# A nanobody against urease subunit beta

How does a binder cover a surface where oily side chains sit among charges and exposed backbone? This site on urease subunit beta from Mycobacterium bovis poses that problem: burying hydrocarbon is generally favorable, but polar groups stripped of water need new partners.

Target sequence: MIPGEIFYGSGDIEMNAAALSRLQMRIINAGDRPVQVGSHVHLPQANRALSFDRATAHGYRLDIPAATAVRFEPGIPQIVGLVPLGGRREVPGLTLNPPGRLDR

Starting nanobody: EVKLVESGGGLVQPGGSLRLSCAASGFPVSRYVVGWYRQTPGKQRDLVADIVLVSDKNYGDSVKGRFTISRDNTKNTVYLQMNSLKPEDTAVYYCARIDVVRGRESYYWGQGTQVTVSS

The two are predicted to dock like this:
């Protein structure tokens, strides 16, 4: 077996490329009507009623299953995950699980 | 692996100050929502403060104006400066990373650090 064919023992995977490329952001709908943002939308181009750091969001989309969307209700902040616009595609429905825990 | 280690808790008199630190590894604190929560016996964990990006900070109503969350990206560490402490601030303080992946929330918790404000 040729050892060079396997990367073994490097030991620094904790800061992998996914963790370094991912981003999280708080978005608030400053408008008076609900706004939906689809999975494919380049986030800085989303409805101007949404308040967030658009410069930092350049090149990102919502980290949600393909063909889905997030609904932003007026005045209610939401934390969203972001991935690079050319990021990994997810099959809708295969990733549906119960919501995260809120009462730890 | 994601790891969060709190420090800086202790005993302090009312009106005093403490600074909590949350040393993170396995992810850059600048790209994720990291926050401080606190818990008293018999109650749920309450949000104290969180921070995302450069300056997007959020505070619980009872601590606004007294507590300040901040971040040092070079040390990958999040801080909670607690001023004008009151007996009601006595709790175990937890650092957490909120993970939002594929639209779903989950939490990574530290071990907690005790803060006691004795009157």
């Amino acid at each position: 077996m040729i050892p060079g064919e396997i990367f073994y023992g490097s030991g620094d995977i904790e800061m992998n490329a996914a963790a370094l490329s991912r981003l999280q952001m708080r978005i608030i709908n400053a408008g008076d009507r609900p706004v939906q943002v689809g999975s494919h939308v380049h986030l800085p181009q989303a409805n101007r009623a949404l308040s967030f750091d658009r410069a930092t969001a350049h090149g990102y989309r919502l980290d949600i299953p393909a063909a889905t969307a997030v609904r932003f209700e007026p005045g209610i902040p939401q934390i969203v995950g972001l991935v690079p616009l050319g990021g990994r595609r997810e099959v809708p429905g295969l990733t549906l699980n119960p919501p995260g825990r809120l009462d730890r | 692996e994601v790891k969060l280690v709190e420090s800086g808790g202790g005993l302090v008199q009312p009106g005093g100050s403490l600074r909590l630190s949350c040393a993170a590894s396995g992810f850059p604190v600048s790209r994720y929502v990291v926050g401080w929560y606190r818990q008293t016996p018999g109650k749920q964990r309450d949000l104290v403060a969180d921070i995302v990006l450069v300056s997007d900070k959020n505070y619980g109503d009872s601590v606004k104006g007294r507590f300040t969350i901040s971040r040092d990206n070079t040390k990958n560490t999040v801080y909670l400066q607690m001023n004008s402490l009151k007996p009601e601030d006595t709790a175990v303080y937890y650092c957490a990373r909120i993970d939002v992946v594929r639209g779903r929330e989950s939490y990574y918790w530290g071990q907690g650090t005790q803060v006691t404000v004795s009157s």

All structures and effects on binding here are computed, reflecting a prediction model's assessment of the interface rather than any measurement. Numbering is sequential along each chain and follows no antibody scheme. Substitutions are always in the binder, and each mutant is built on and compared with the baseline, the best design so far.

## The CDR loops and the target's strands

What does Asp50→Trp in CDR2 do?

Result: Predicted affinity holds about steady, and the baseline stays. Asp50 forms a salt bridge with target Arg26, whereas tryptophan lies against target Arg26 and Ile79 in a shifted pose. The added packing may offset the lost charge pair.

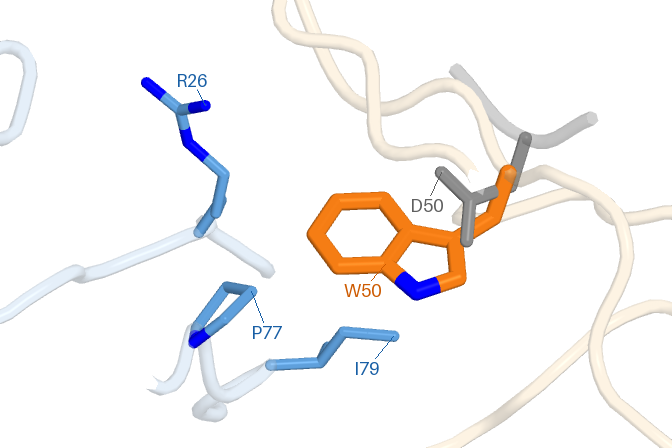
Asp50→Trp, with the old side chain gray, the new one orange, and target Arg26, Pro77 and Ile79 blue. Each close-up shows one of several predicted models, with close polar atoms joined by dashes; the text counts only contacts that most of the models share.

How does Tyr32→Asn in CDR1 fare alongside Val100→Gly and Arg104→Val in CDR3?

Result: The mutant is about as likely to bind, by the model, and is set aside. Asn32 only grazes target Gln24, where tyrosine rested. As the pose shifts, Gly100 gives up valine's packing with target Ile79 and Val80 but gains a possibly compensating backbone hydrogen bond to target Gly81. Neither residue at 104 makes steady contact.

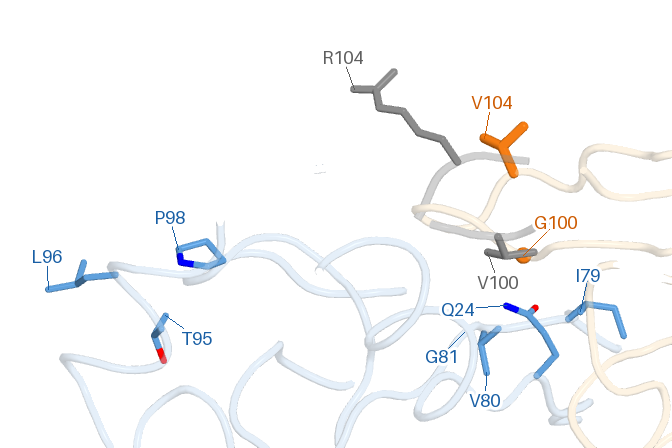
Val100→Gly and Arg104→Val, shown with target Gln24, Ile79, Val80 and Gly81.

What follows from Leu53→Gly in CDR2?

Result: This substitution is predicted to boost binding and enters the baseline. Leucine contacts target Leu23, Met25 and Thr56, while glycine has no steady partner, so contacts alone do not explain the gain. The pose shifts, suggesting that less bulk or a freer backbone lets the binder settle better.

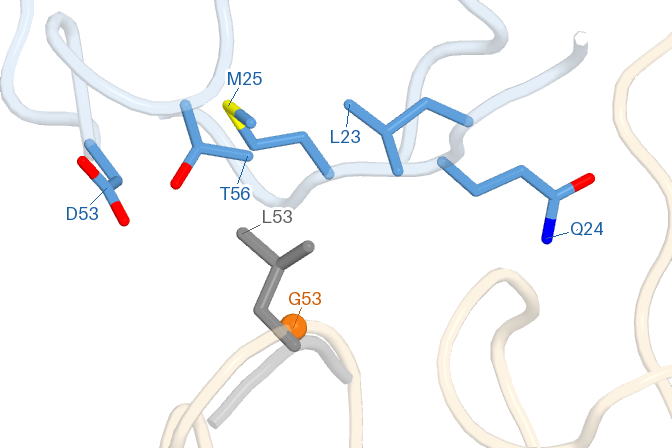
Leu53→Gly beside target Leu23, Met25 and Thr56.

Does swapping isomers, Ile98→Leu in CDR3, matter?

Result: Predicted affinity rises slightly, and Leu98 is carried forward. Both residues hydrogen-bond to target Gln24 through their backbone, but leucine also reaches target Ile79. Branching farther from the backbone probably suits this nonpolar neighbor.

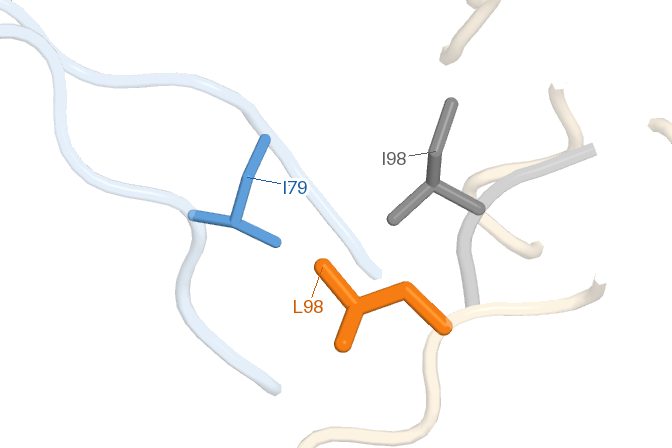
Ile98→Leu beside target Ile79.

## CDR2 and target Arg26

What is the effect of Lys57→Thr?

Result: Modelled binding is essentially unchanged, so the baseline keeps lysine. Either residue merely brushes target Arg26. Elsewhere, new contacts with target Met1 and Ile13 accompany lost CDR3 packing with target Arg22 and Pro65.

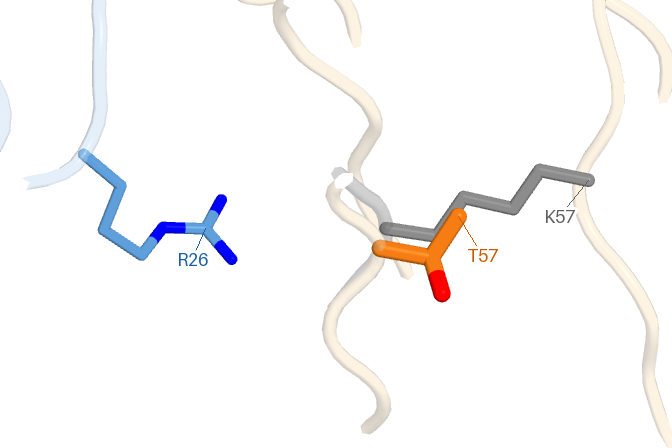
Lys57→Thr near target Arg26.

And Val52→Glu?

Result: Predicted affinity falls, and valine stays. Valine sits against target Gln24 and Arg26; glutamate lies along target Met25 and Arg26 without forming a salt bridge, and binder Asp56 stops packing against that arginine. A partly buried, unpaired charge is a plausible cost.

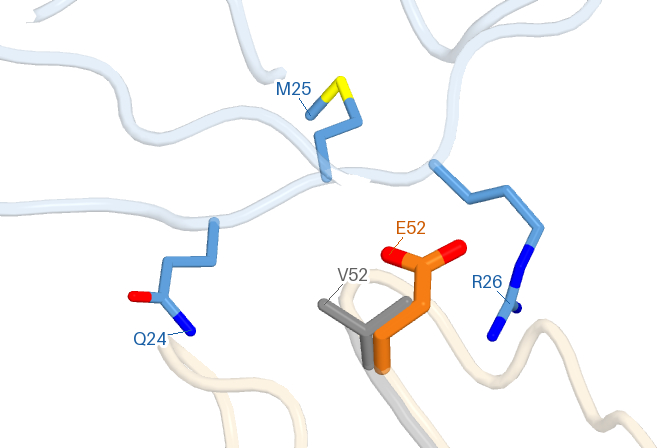
Val52→Glu with target Gln24, Met25 and Arg26.

What happens with Asp50→Gln, Val52→Asn and Val54→Asn together?

Result: The mutant is far less likely to bind, by the model, and is discarded. In the baseline, Asp50 pairs with target Arg26, Val52 contacts target Gln24 and Arg26, and Val54 skims target Asp53 and Thr56. The mutant cannot be placed reliably, so its contacts are unknown. Losing charge and nonpolar surface together may be responsible.

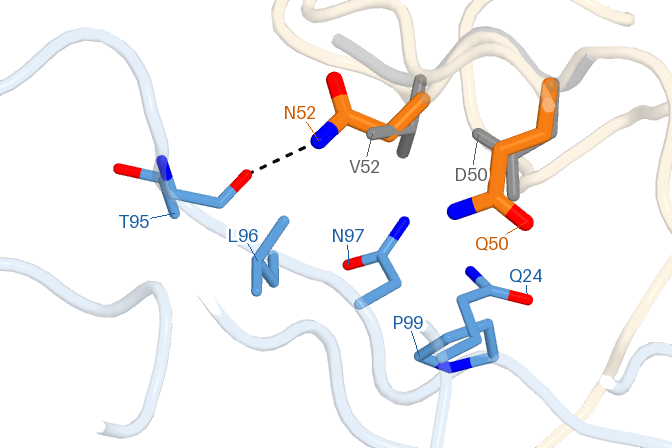
Val52→Asn and Asp50→Gln, with the old binder overlaid on the new pose, near target Gln24, Thr95 and Leu96.

## CDR3 and its neighbors

How do Val33→Leu in CDR1, Lys57→Thr in CDR2 and Val100→Ile in CDR3 combine?

Result: Predicted affinity rises, and all three join the baseline. Leu33 keeps valine's contact with target Ile79 and adds a backbone hydrogen bond to target Gln24. Ile100 still covers target Ile79, Val80 and Gly81, though it loses valine's backbone bonds to target Arg22 and Gln24. Thr57 remains at the fringe of target Arg26 and made little difference alone. Fuller nonpolar packing may explain the gain, but neither larger side chain can be credited separately.

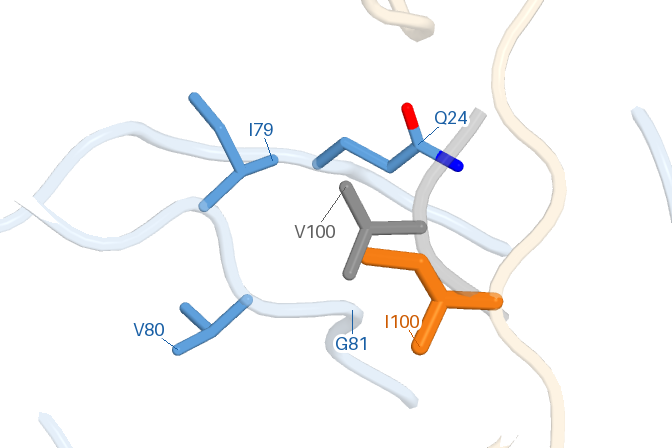
Val100→Ile with target Gln24, Ile79, Val80 and Gly81.

What comes of Leu98→Gln, Val101→Gln and Arg102→Lys, all in CDR3?

Result: The set is predicted to diminish binding and is dropped. Gln98 retains the backbone bond to target Gln24 but loses target Ile79. Gln101 gains a hydrogen bond to target Asp63, which valine hardly reached. Lys102 keeps none of arginine's contacts: backbone bonds to target Asp63, packing with target Pro65 and a salt bridge to target Asp103. These losses seem to outweigh the new bond.

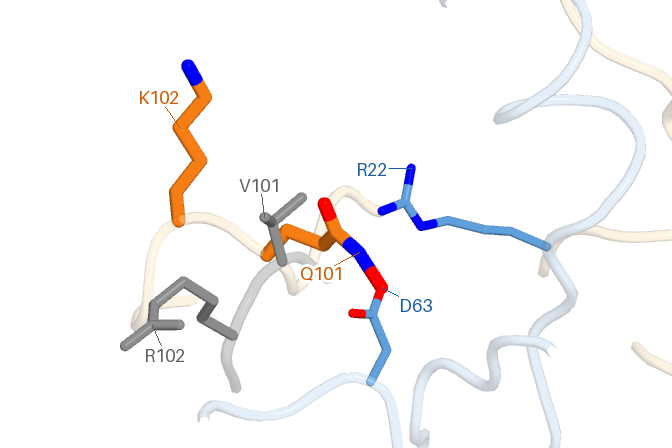
Arg102→Lys and Val101→Gln, with the old binder overlaid on the new pose, near target Arg22 and Asp63.

## CDR1 and the target's helix

What does Pro28→Thr change?

Result: Predicted binding stays about level, and proline remains. Its ring nestles against target Met15, Ala19 and Leu20, whereas threonine only grazes that leucine. This packing appears dispensable, or is offset by a new contact between binder Ile100 and target Gln24.

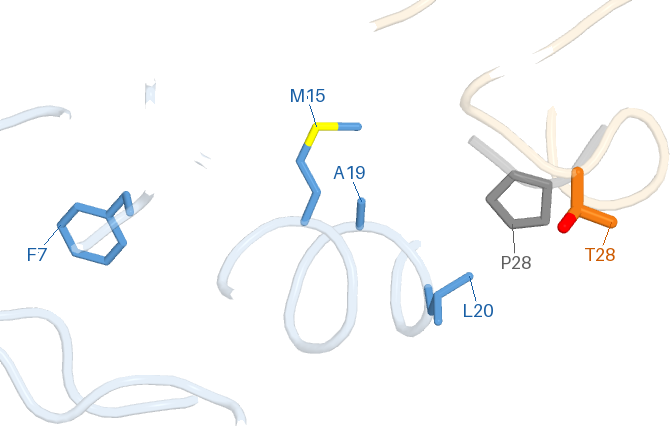
Pro28→Thr beside target Met15, Ala19 and Leu20.

How do Arg31→His and Tyr32→Asn fare with Arg102→Phe in CDR3?

Result: By the model, binding becomes less likely, so the baseline stands. In a shifted pose, His31 retains contact with target Leu23 and Gln24 but loses arginine's hydrogen bonds to target Tyr60 and the backbone of target Leu20 and Arg22. Asn32 keeps target Gln24 but releases target Ala19 and Arg22. Phe102 gains packing with target Ile6, Tyr8 and Ile64 while forfeiting the salt bridge. The lost polar bonds may matter, though no single substitution is isolated.

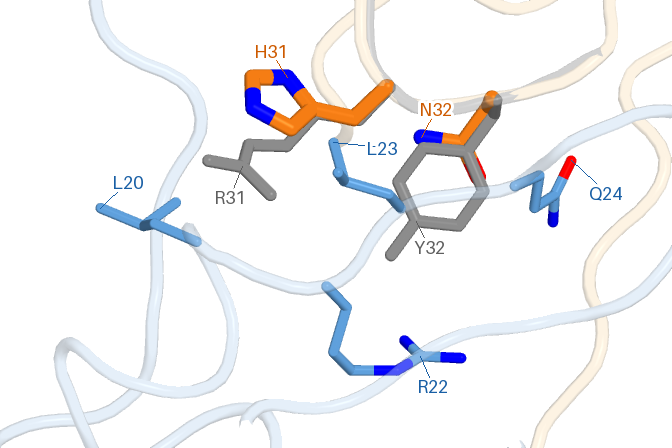
Arg31→His and Tyr32→Asn, with the old binder overlaid on the new pose, near target Leu20, Arg22, Leu23 and Gln24.

## The target's Ile79 strand and the interface rim

What is the outcome of Ile100→Ala?

Result: Predicted affinity falls, and isoleucine is retained. Alanine loses the packing across target Ile79, Val80 and Gly81, and binder Gly103 loses its backbone bond to target Asp63. Bulk seems useful here. Glycine was tolerated earlier, but among other substitutions and with a backbone bond to target Gly81 that alanine lacks.

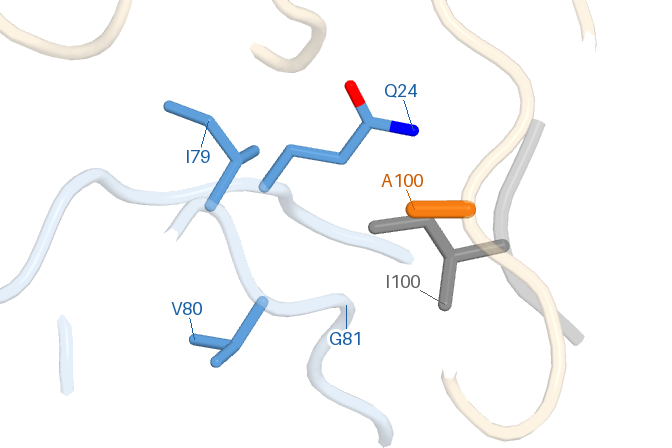
Ile100→Ala with target Gln24, Ile79, Val80 and Gly81.

What about Phe27→Gly, Ser30→Phe and Tyr32→Leu in CDR1?

Result: Together they are predicted to diminish binding, and none is kept. Position 27 loses its faint contact with target Met15 and Ala19, while position 30 has no steady partner either way. Leu32 still meets target Gln24 but lacks tyrosine's hydrogen bond to the target Ala19 backbone and its packing with target Ala19 and Arg22. Binder Pro28 also loses its packing, suggesting a broader loosening of the loop.

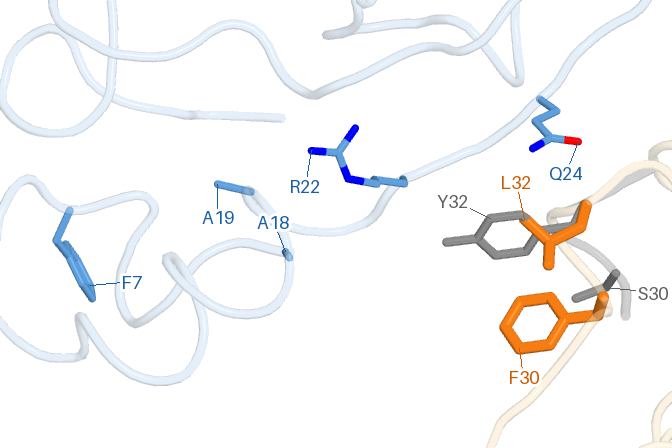
Tyr32→Leu and Ser30→Phe with target Ala19, Arg22 and Gln24.

How does the design respond to Val101→Thr, Glu105→Gly and Tyr107→Leu in CDR3?

Result: Predicted affinity falls, leaving the baseline in place. Position 101 skims target Arg22 and Asp63 as before, 105 loses a marginal contact with target Ile79, and 107 has no steady partner in either form. Binder Glu1 gains contacts with target Ser10 and Ile13. These changes do not explain the decline.

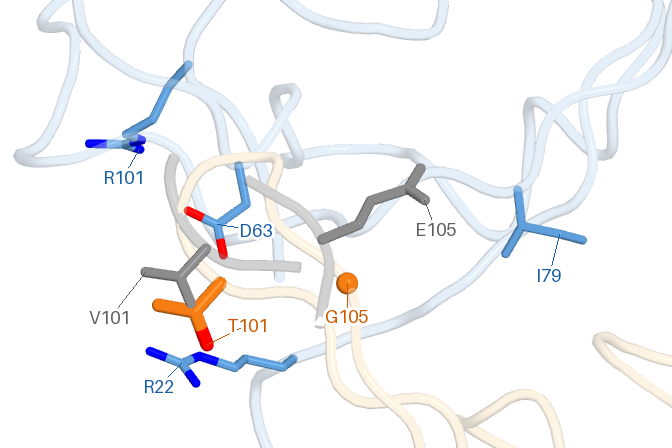
Val101→Thr and Glu105→Gly with target Arg22, Asp63 and Ile79.

What does Gly26→His in CDR1 do?

Result: Computed binding scarcely moves, and glycine stays. Histidine leans on target Met15, which glycine hardly reached, but binder Pro28 loses that same partner. One contact apparently replaces another.

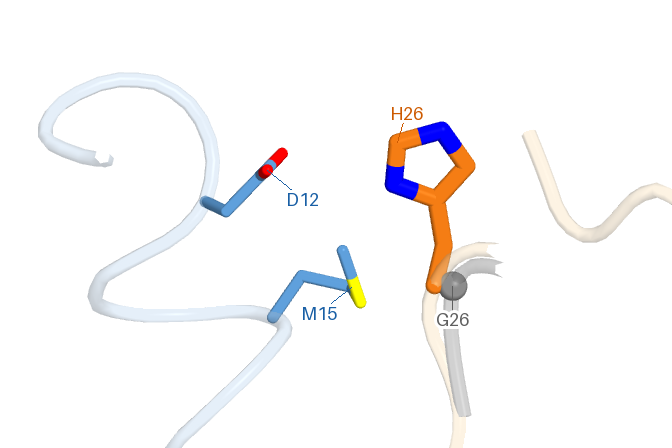
Gly26→His near target Asp12 and Met15.

## The whole interface

The best design carries Val33→Leu, Leu53→Gly, Lys57→Thr, Ile98→Leu and Val100→Ile. Its interface is confidently modelled, and it is predicted to bind far better than the starting nanobody.

Final sequence: EVKLVESGGGLVQPGGSLRLSCAASGFPVSRYLVGWYRQTPGKQRDLVADIVGVSDTNYGDSVKGRFTISRDNTKNTVYLQMNSLKPEDTAVYYCARLDIVRGRESYYWGQGTQVTVSS

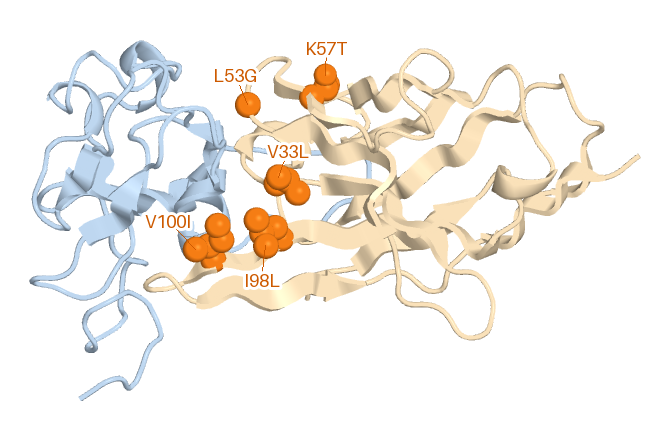
The final complex, with the target pale blue, the binder pale orange and side chains that differ from the start as orange spheres.

The predictions favor sizeable aliphatic side chains at binder positions 33, 98 and 100 around target Ile79, with backbone hydrogen bonds to target Gln24. On the flanks, they favor keeping binder Arg31 and Tyr32, which bond to the backbone of the target's helix, and binder Arg102 and Gly103 beside target Asp63, although support for the arginines and tyrosine comes from combined substitutions. Near target Arg26, the favored binder offers acidic Asp50 and Asp56, nonpolar Val52, and glycine rather than leucine at 53.

Binder positions 26, 28, 50 and 57 tolerate the single substitutions tried. The predictions disfavor glutamate at 52, alanine at 100, amides at 50, 52 and 54 together, and combinations that strip away the flanking hydrogen bonds and salt bridges.